The target is an OmpA-like domain-containing protein from Arenibacter, possibly a single domain of the full protein. The site is a largely helical surface bordered by a strand and loops.

Target sequence: MPKQAKKQSTSMKKSITTILVFIMTLISVQAQSKKDLIRELDELKLKLRTTETALSESRQLERTATAKMGSYETQVSELRETNATLLKNLNSFTEASNRRSDHINSTLESLQEKEAQLRVINDALARHDSIALSVFTQFKQTLGADPKITVSEGAVTVVMDNNYLFGNNSKNLNVQDKAQAIIAKIGAILKNNPELEIEVVSNSNLVASEDGKVNNWQIGTQQAATIANLFENNYEIEPKRIRATGKSELGLYSIETATEIRVQPKFYDFFKLVKENMK

Starting minibinder, 68 residues in two helices: RKRIIRELEQEIEELSSELEKLEEMLDDMMSNPDDDDEDEIMELVKAMIKISRIIIEMRILKYFAERS

Computed backbone of the complex, before any changes:
């Protein structure tokens, strides 16, 4: 009896089982591939939405920055226009004030003797204008931003807080190192410009102590004298070119204490000139 | 003559008040410097110096008027 018929039947069952396992495997591989593709699509959708959100936020920041820049440009334009208008009004006011001064001066100069006296005085004043402008320019270029540089009563004035000069002790007479650097620069300018005179003015507003012995006049004068002494002894400025003035500001407690270095025209020589020509 | 003295006093007071306003303006400009403000600062300083000189001239003229 042939063994081949029984072997063929067993072999066919193995082949069918192998084909069924292969088909089920292919179905599972395709199901995993579709699941992976759907997951990849979902990840791409999330990435797209995250990118769109980031782009929207970036565009909002750009719009905000652009609006701020436009606001700043408008503010700058308005400040420039305001400054130009103020300078125009200032020039018109100055010209009107010059014409009033010239008219009054001309009325008094109808007296021949007074005309000669006024001319001498006016020539001295005119020389001070160009010197004052030159001094302001030199201070602006050399002193940095820490001191305030202004014009007060016709004098170019350097203002420093007494805390900056003397530290936090209102009675201190020791000048801080950073303030020494500024005083040195002022001293150099005074040395190079021998026609300049200075007045050092310091104020004090301390409340009287329990014994009532606080003297704001004395404190202010000693602080001003300390600065004046630096100019004389450390920077070789002649004492006749230097004045020291103390001020008391008791009752003005909202006013911060400061020291002013006023570049004066030669007021002593000018005052003497005025007195001699007014007799 | 009393009229001239009174006019000089009024002008000195007015100019002194305007000079105080200019001092405040200079302080503001110097505290917040802009690179474009240099010419404006210098024109302001020139005006302040000149107005200060005019005030001195008016005080001298007032002194003469009081003694004549």
């Amino acid at each position: 009896m042939p063994k081949q018929a029984k072997k063929q039947s067993t072999s066919m069952k193995k082949s069918i089982t192998t084909i069924l396992v292969f088909i089920m495997t292919l179905i599972s591989v395709q199901a995993q591939s579709k699941k992976d593709l759907i997951r990849e699509l979902d990840e791409l959708k999330l990435k797209l939405r995250t990118t769109e959100t980031a782009l929207s936020e970036s565009r909002q920041l750009e719009r905000t920055a652009t609006a701020k820049m436009g606001s700043y440009e408008t503010q700058v334009s308005e400040l420039r226009e305001t400054n130009a208008t103020l300078l125009k009004n200032l020039n018109s006011f100055t010209e009107a004030s010059n014409r009033r001064s010239d008219h009054i001066n001309s009325t008094l100069e109808s007296l021949q003797e007074k005309e000669a006296q006024l001319r001498v005085i006016n020539d001295a004043l005119a020389r001070h204008d160009s010197i004052a402008l030159s001094v302001f320019t030199q201070f602006k270029q050399t002193l940095g931003a820490d001191p305030k540089i202004t014009v007060s009563e016709g004098a170019v004035t350097v203002v420093m807080d007494n805390n900056y000069l003397f530290g936090n002790n209102s009675k201190n007479l020791n000048v801080q190192d950073k303030a020494q650097a500024i005083i040195a620069k002022i001293g150099a300018i005074l040395k190079n410009n021998p026609e300049l005179e200075i007045e050092v003015v310091s104020n004090s507003n301390l409340v009287a102590s329990e014994d009532g012995k606080v003297n704001n006049w004395q404190i202010g004068t000693q602080q001003a004298a300390t600065i004046a002494n630096l100019f004389e002894n450390n920077y070789e400025i002649e004492p006749k070119r230097i004045r020291a003035t103390g001020k008391s500001e008791l009752g003005l407690y909202s006013i911060e204490t400061a020291t002013e270095i006023r570049v004066q025209p030669k007021f002593y020589d000018f005052f003497k000139l005025v007195k001699e020509n007014m007799k | 003559r009393k009229r001239i003295i009174r006019e000089l006093e009024q002008e000195i007071e007015e100019l002194s008040s305007e000079l105080e306003k200019l001092e405040e303006m200079l302080d503001d400009m110097m505290s917040n410097p802009d690179d474009d403000d240099e010419d404006e600062i210098m024109e302001l300083v020139k005006a302040m110096i000149k107005i200060s000189r005019i005030i001195i001239e008016m005080r001298i003229l007032k002194y003469f008027a009081e003694r004549s």

The binder's second helix makes most of the starting contacts, lying along target L118, L125, L133 and F136, a hydrophobic stretch interrupted by the charged D129. All structures and binding outcomes here are computed predictions, and none has been measured in an experiment.

## Design 1: E57V

In the E57V variant, predicted recognition of the target is poorer than in the starting design, which remains the running best. Binder E57 only grazes target N122 and L125. Valine packs against L125, but other contacts disappear, including the hydrogen bond from binder S52 to the backbone of target G154. A short, beta-branched side chain may fit this helical position poorly.

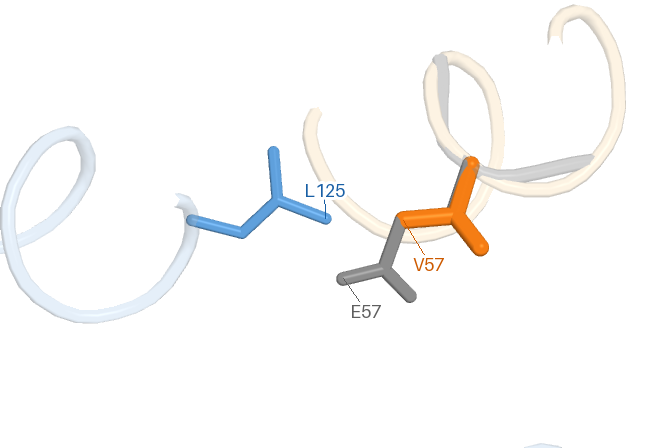
E57V beside target L125, with the old side chain gray, the new one orange and target residues blue. Throughout, dashed lines are the polar contacts of just the one model drawn; the discussion ignores those that don't recur across predictions.

## Design 2: R3E and S52N

The R3E, S52N variant is predicted to bind more tightly than the running best, and both mutations are kept. Binder position 3 has no lasting target contact in either form. At 52, the hydrogen bond moves from the backbone of target G154 to that of E153, and the longer asparagine rests against both. That makes S52N the likelier contributor, though it is not tested alone.

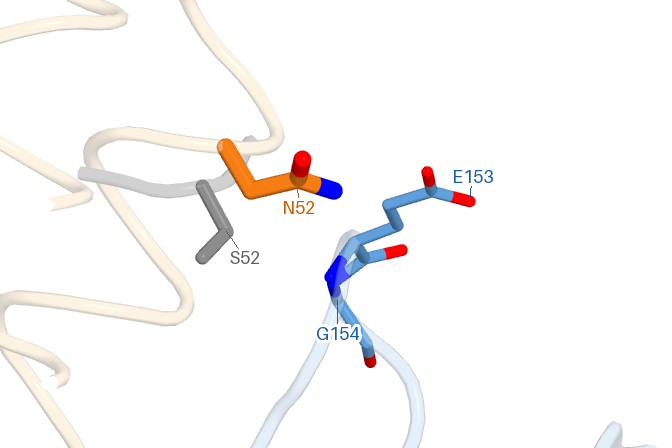
S52N beside target E153 and G154.

## Design 3: R53I

R53I greatly destabilizes the modelled complex and is dropped. Binder R53 lies against target L125 and forms a salt bridge with D129. With isoleucine, no reliable binding pose emerges, suggesting that a hydrophobic side chain cannot replace arginine's reach and charge.

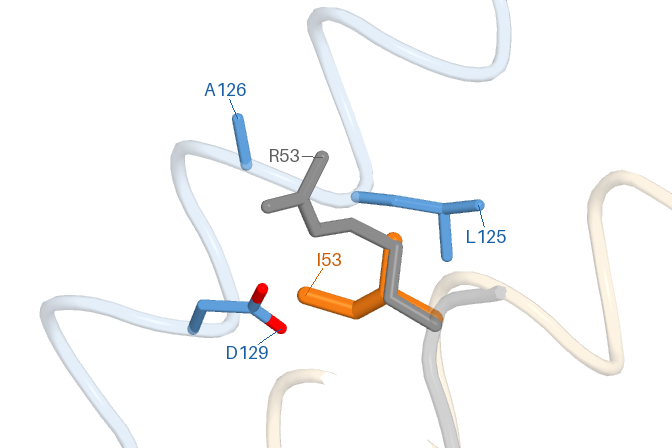
R53I beside target L125, A126 and D129.

## Design 4: D36E

Carrying D36E, the binder is about level with the running best in predicted binding, so D36 stays. The aspartate has no stable target contact here, while the longer glutamate forms a salt bridge with target R80. Competition from water may leave that pairing with little net value.

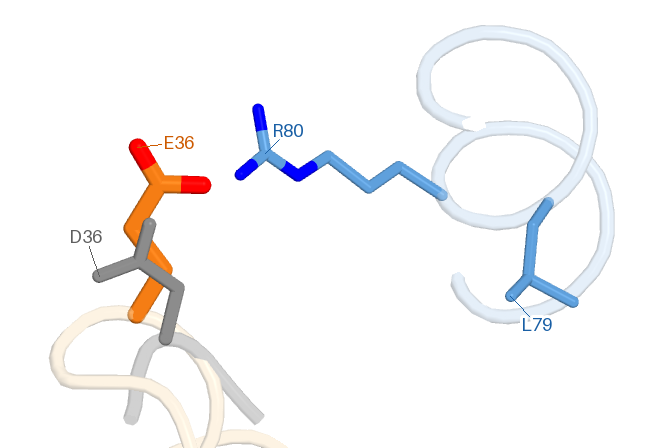
D36E beside target L79 and R80.

## Design 5: I49L

Introducing I49L is expected to raise binding, and the mutation joins the running best. In the middle of the binder's second helix, I49 touches target D129, A132 and L133. Leucine keeps these contacts and adds V151 and G154. Branching farther from the backbone, it probably fills the space between the target's helix and strand better.

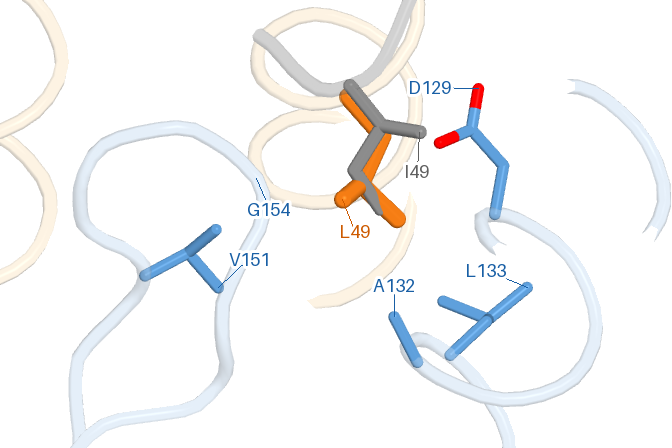
I49L among target D129, A132, L133, V151 and G154.

## Design 6: M48K, I56W and S68Q

With M48K, I56W and S68Q, predicted recognition is far poorer than in the running best, and none is kept. Binder M48 normally covers target V151 and I56 meets target L125, while the terminal S68 lies free. The variant cannot be placed with confidence. A charge against V151 or a bulky ring against L125 could be responsible.

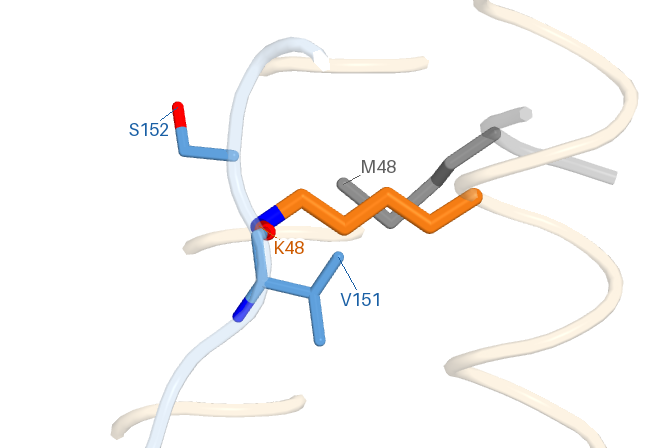
M48K beside target V151 and S152.

## Design 7: E43H

Taken alone, E43H is predicted to bind about as tightly as the running best and is not adopted. Binder E43 brushes target L87, and histidine packs against it more fully. Contacts with target S97 and S101 are lost elsewhere, perhaps cancelling the gain.

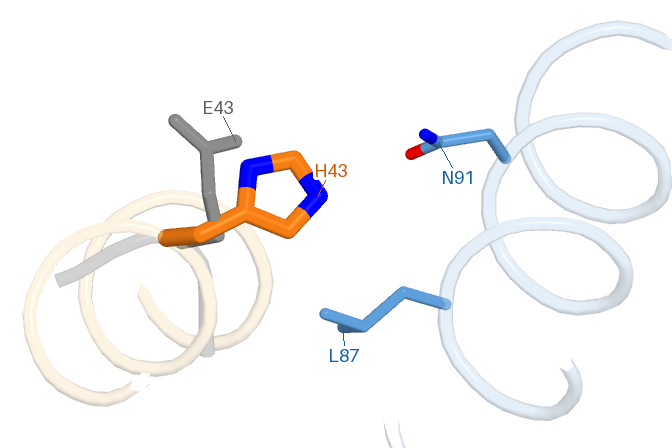
E43H beside target L87 and N91.

## Design 8: I4L

I4L leaves the predicted stability of the complex essentially unchanged, so I4 stays. Near the start of the binder's first helix, either side chain rests on target I104. This contact seems indifferent to where the side chain branches.

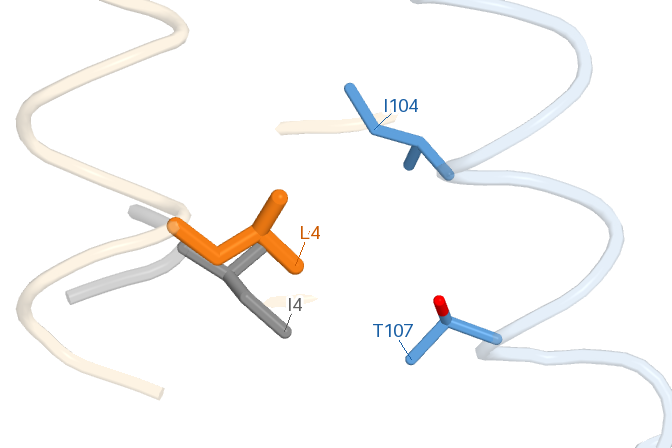
I4L beside target I104 and T107.

## Design 9: K50S

Carrying K50S, the binder roughly matches the running best in computed binding, and K50 is retained. The lysine packs against target T94, whereas serine only skims T94 and D129. That packing apparently contributes little.

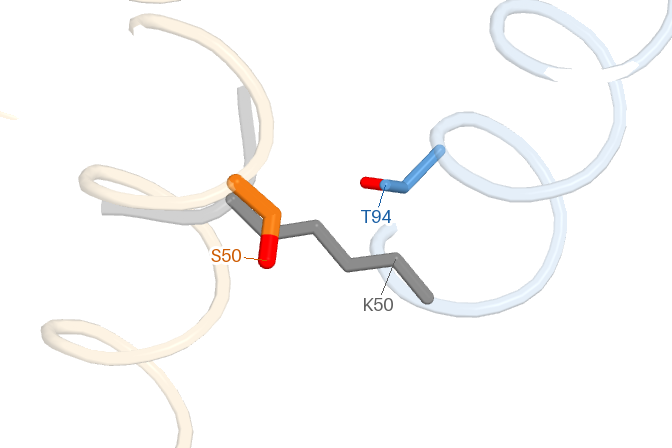
K50S beside target T94.

## Design 10: I4F, E7K and A65I

Introducing I4F, E7K and A65I is expected to lower binding, and the set is discarded. Beforehand, binder I4 and, more faintly, E7 touch target I104, while A65 grazes target L108. None of the replacements holds a contact. The pose shifts, bringing binder E40 near target E62 and binder R53 near target R80. These like charges may repel, but no single mutation can be blamed.

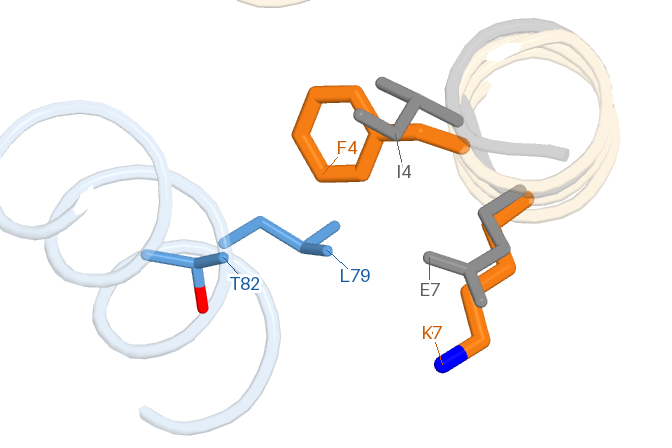
I4F and E7K with target L79 and T82.

## Design 11: D36Y, E40V and L49I

In the D36Y, E40V, L49I variant, predicted recognition is poorer, so the running best stands. Binder D36, which by now forms a salt bridge with target R80, becomes a tyrosine that hardly reaches N83. V40 packs more closely than glutamate on target N83 and L87, but I49 gives up target V151 and G154. Undoing the earlier leucine gain probably explains part of the decline.

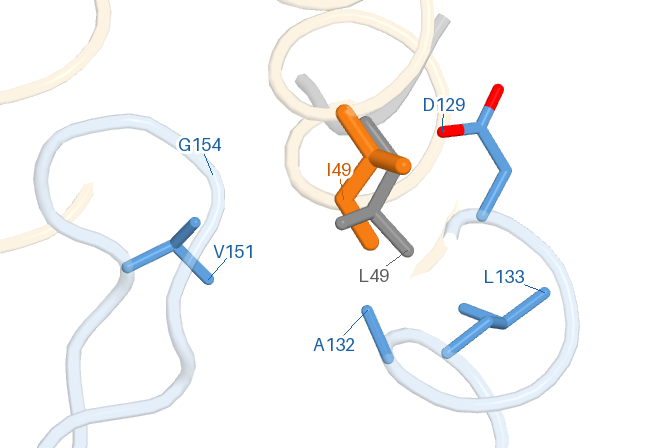
L49I among target D129, A132, L133, V151 and G154.

## Design 12: M42I, V45A and E57M

Taken together, M42I, V45A and E57M are predicted to tighten binding, and all enter the running best. Binder position 42 trades target L133 and F136 for T137. A45 keeps target F136 but lets go of L133 and V151. At 57, a hydrogen bond to target N122 gives way to packing on both N122 and L125.

The pose shifts too: binder E38 and R53 gain hydrogen bonds to target Q141 and N122 respectively, while the first helix loses target F93, R100 and I104. Long, flexible methionine may fit where valine did not, but the credit belongs to the whole set.

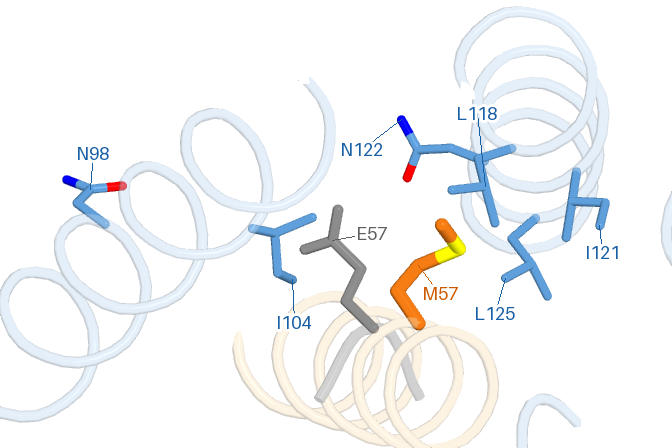
E57M with target residues including L118, I121, N122 and L125.

## Design 13: E11Y

E11Y stabilizes the modelled complex and is carried forward. Binder E11, on the first helix, has already lost its salt bridge with target R100, and tyrosine finds no lasting partner either. The pose moves again, but the contacts do not explain the gain.

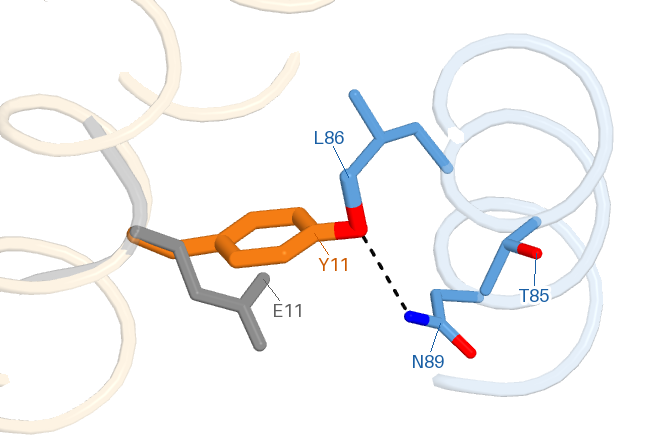
E11Y with target T85, L86 and N89.

## Design 14: I41A, I56W and S68Q

Carrying I41A, I56W and S68Q, the binder is impaired in predicted binding relative to the running best, and the mutations are dropped. Binder I41 spans target F136 and K140, whereas alanine reaches only F136. W56, despite its size, touches target L125 less than isoleucine does, and Q68 picks up only glancing contact with target E109 and K114. Looser packing at 41, 56 or both is a plausible cause.

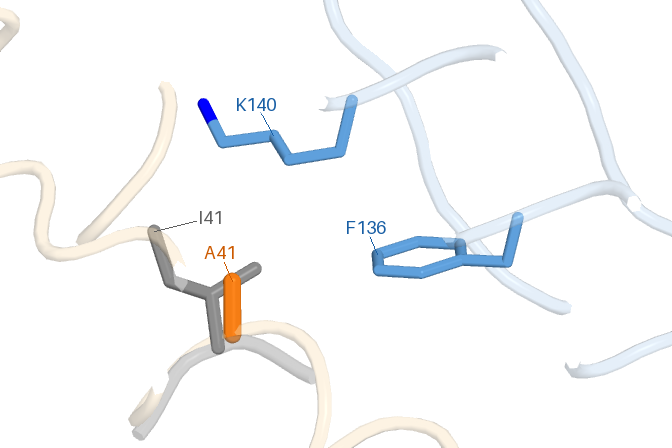
I41A beside target F136 and K140.

## Design 15: I55K

Introducing I55K is expected to lower binding sharply, so I55 stays. Neither side chain has a persistent target contact, yet the pose shifts. Binder L26 leaves target F136 and T150, and D27 loses its salt bridge with target K148. I55 may help hold the binder's two helices together, a role that suits a charged residue poorly.

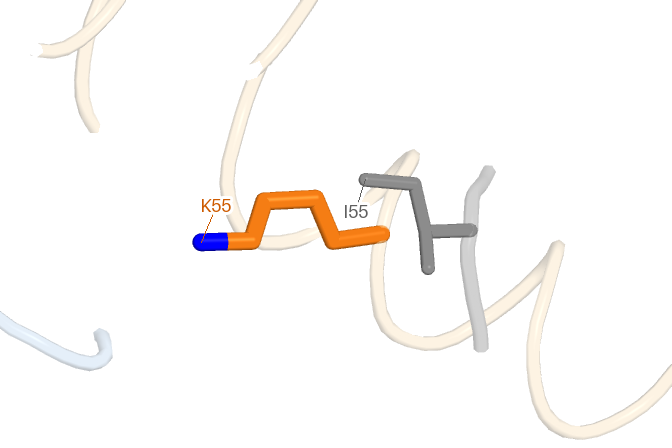
I55K, with no target residue close enough to be drawn.

## Design 16: Y63Q

In the Y63Q variant, predicted recognition is poorer than in the running best, and Y63 is retained. Near the end of the binder's second helix, both residues lie against target M278. An aromatic ring probably offers that methionine a broader, more favorable surface than a polar amide does.

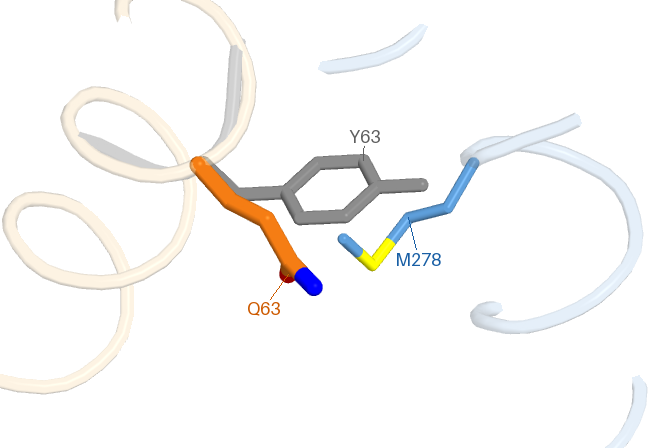
Y63Q beside target M278.

## What the predictions favor

Design 13 is the overall best, with far better predicted binding than the start and a confidently modelled interface. It carries R3E, E11Y, M42I, V45A, I49L, S52N and E57M.

Final sequence: RKEIIRELEQYIEELSSELEKLEEMLDDMMSNPDDDDEDEIIELAKAMLKINRIIIMMRILKYFAERS

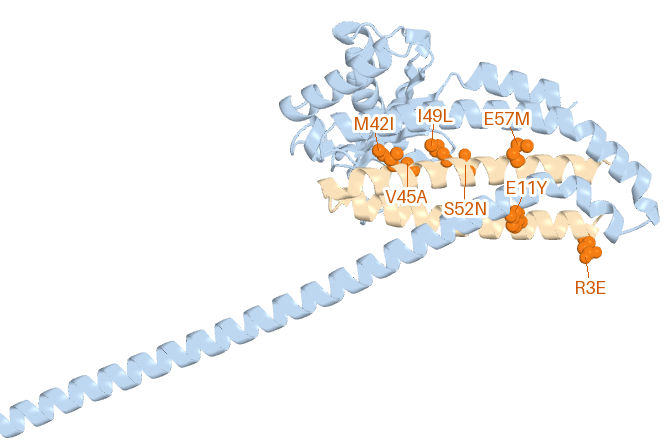
The final complex, with the target pale blue, the binder pale orange and side chains that differ from the start as orange spheres.

The predictions favor a hydrophobic helical face built around a charged anchor, binder R53 paired with target D129. Beside it, leucine is preferred to isoleucine at 49, where it bridges target L133 and V151. Asparagine at 52, against target E153, and methionine at 57, against target L118, I121 and L125, also appear suitable, although each arrives with other mutations.

At one end of the interface, binder L26, M30, I41 and A45 surround target F136, flanked by polar links from D27 and S31 to target K148 and from E38 to target Q141. At the other, binder I60, Y63 and F64 gather around target M278, with the aromatic ring favored at 63. Tyrosine at 11 helps for reasons that remain unclear, while the single mutations at 4, 36, 43 and 50 make little difference.

The predictions argue against removing the arginine at 53, putting lysine at 55, shortening 57 to valine or replacing the ring at 63 with glutamine. On the weaker evidence of combined mutations, they also favor keeping medium-sized hydrophobic side chains at 41, 48 and 56, and avoiding a small residue at 41, a charge at 48 and a bulky ring at 56.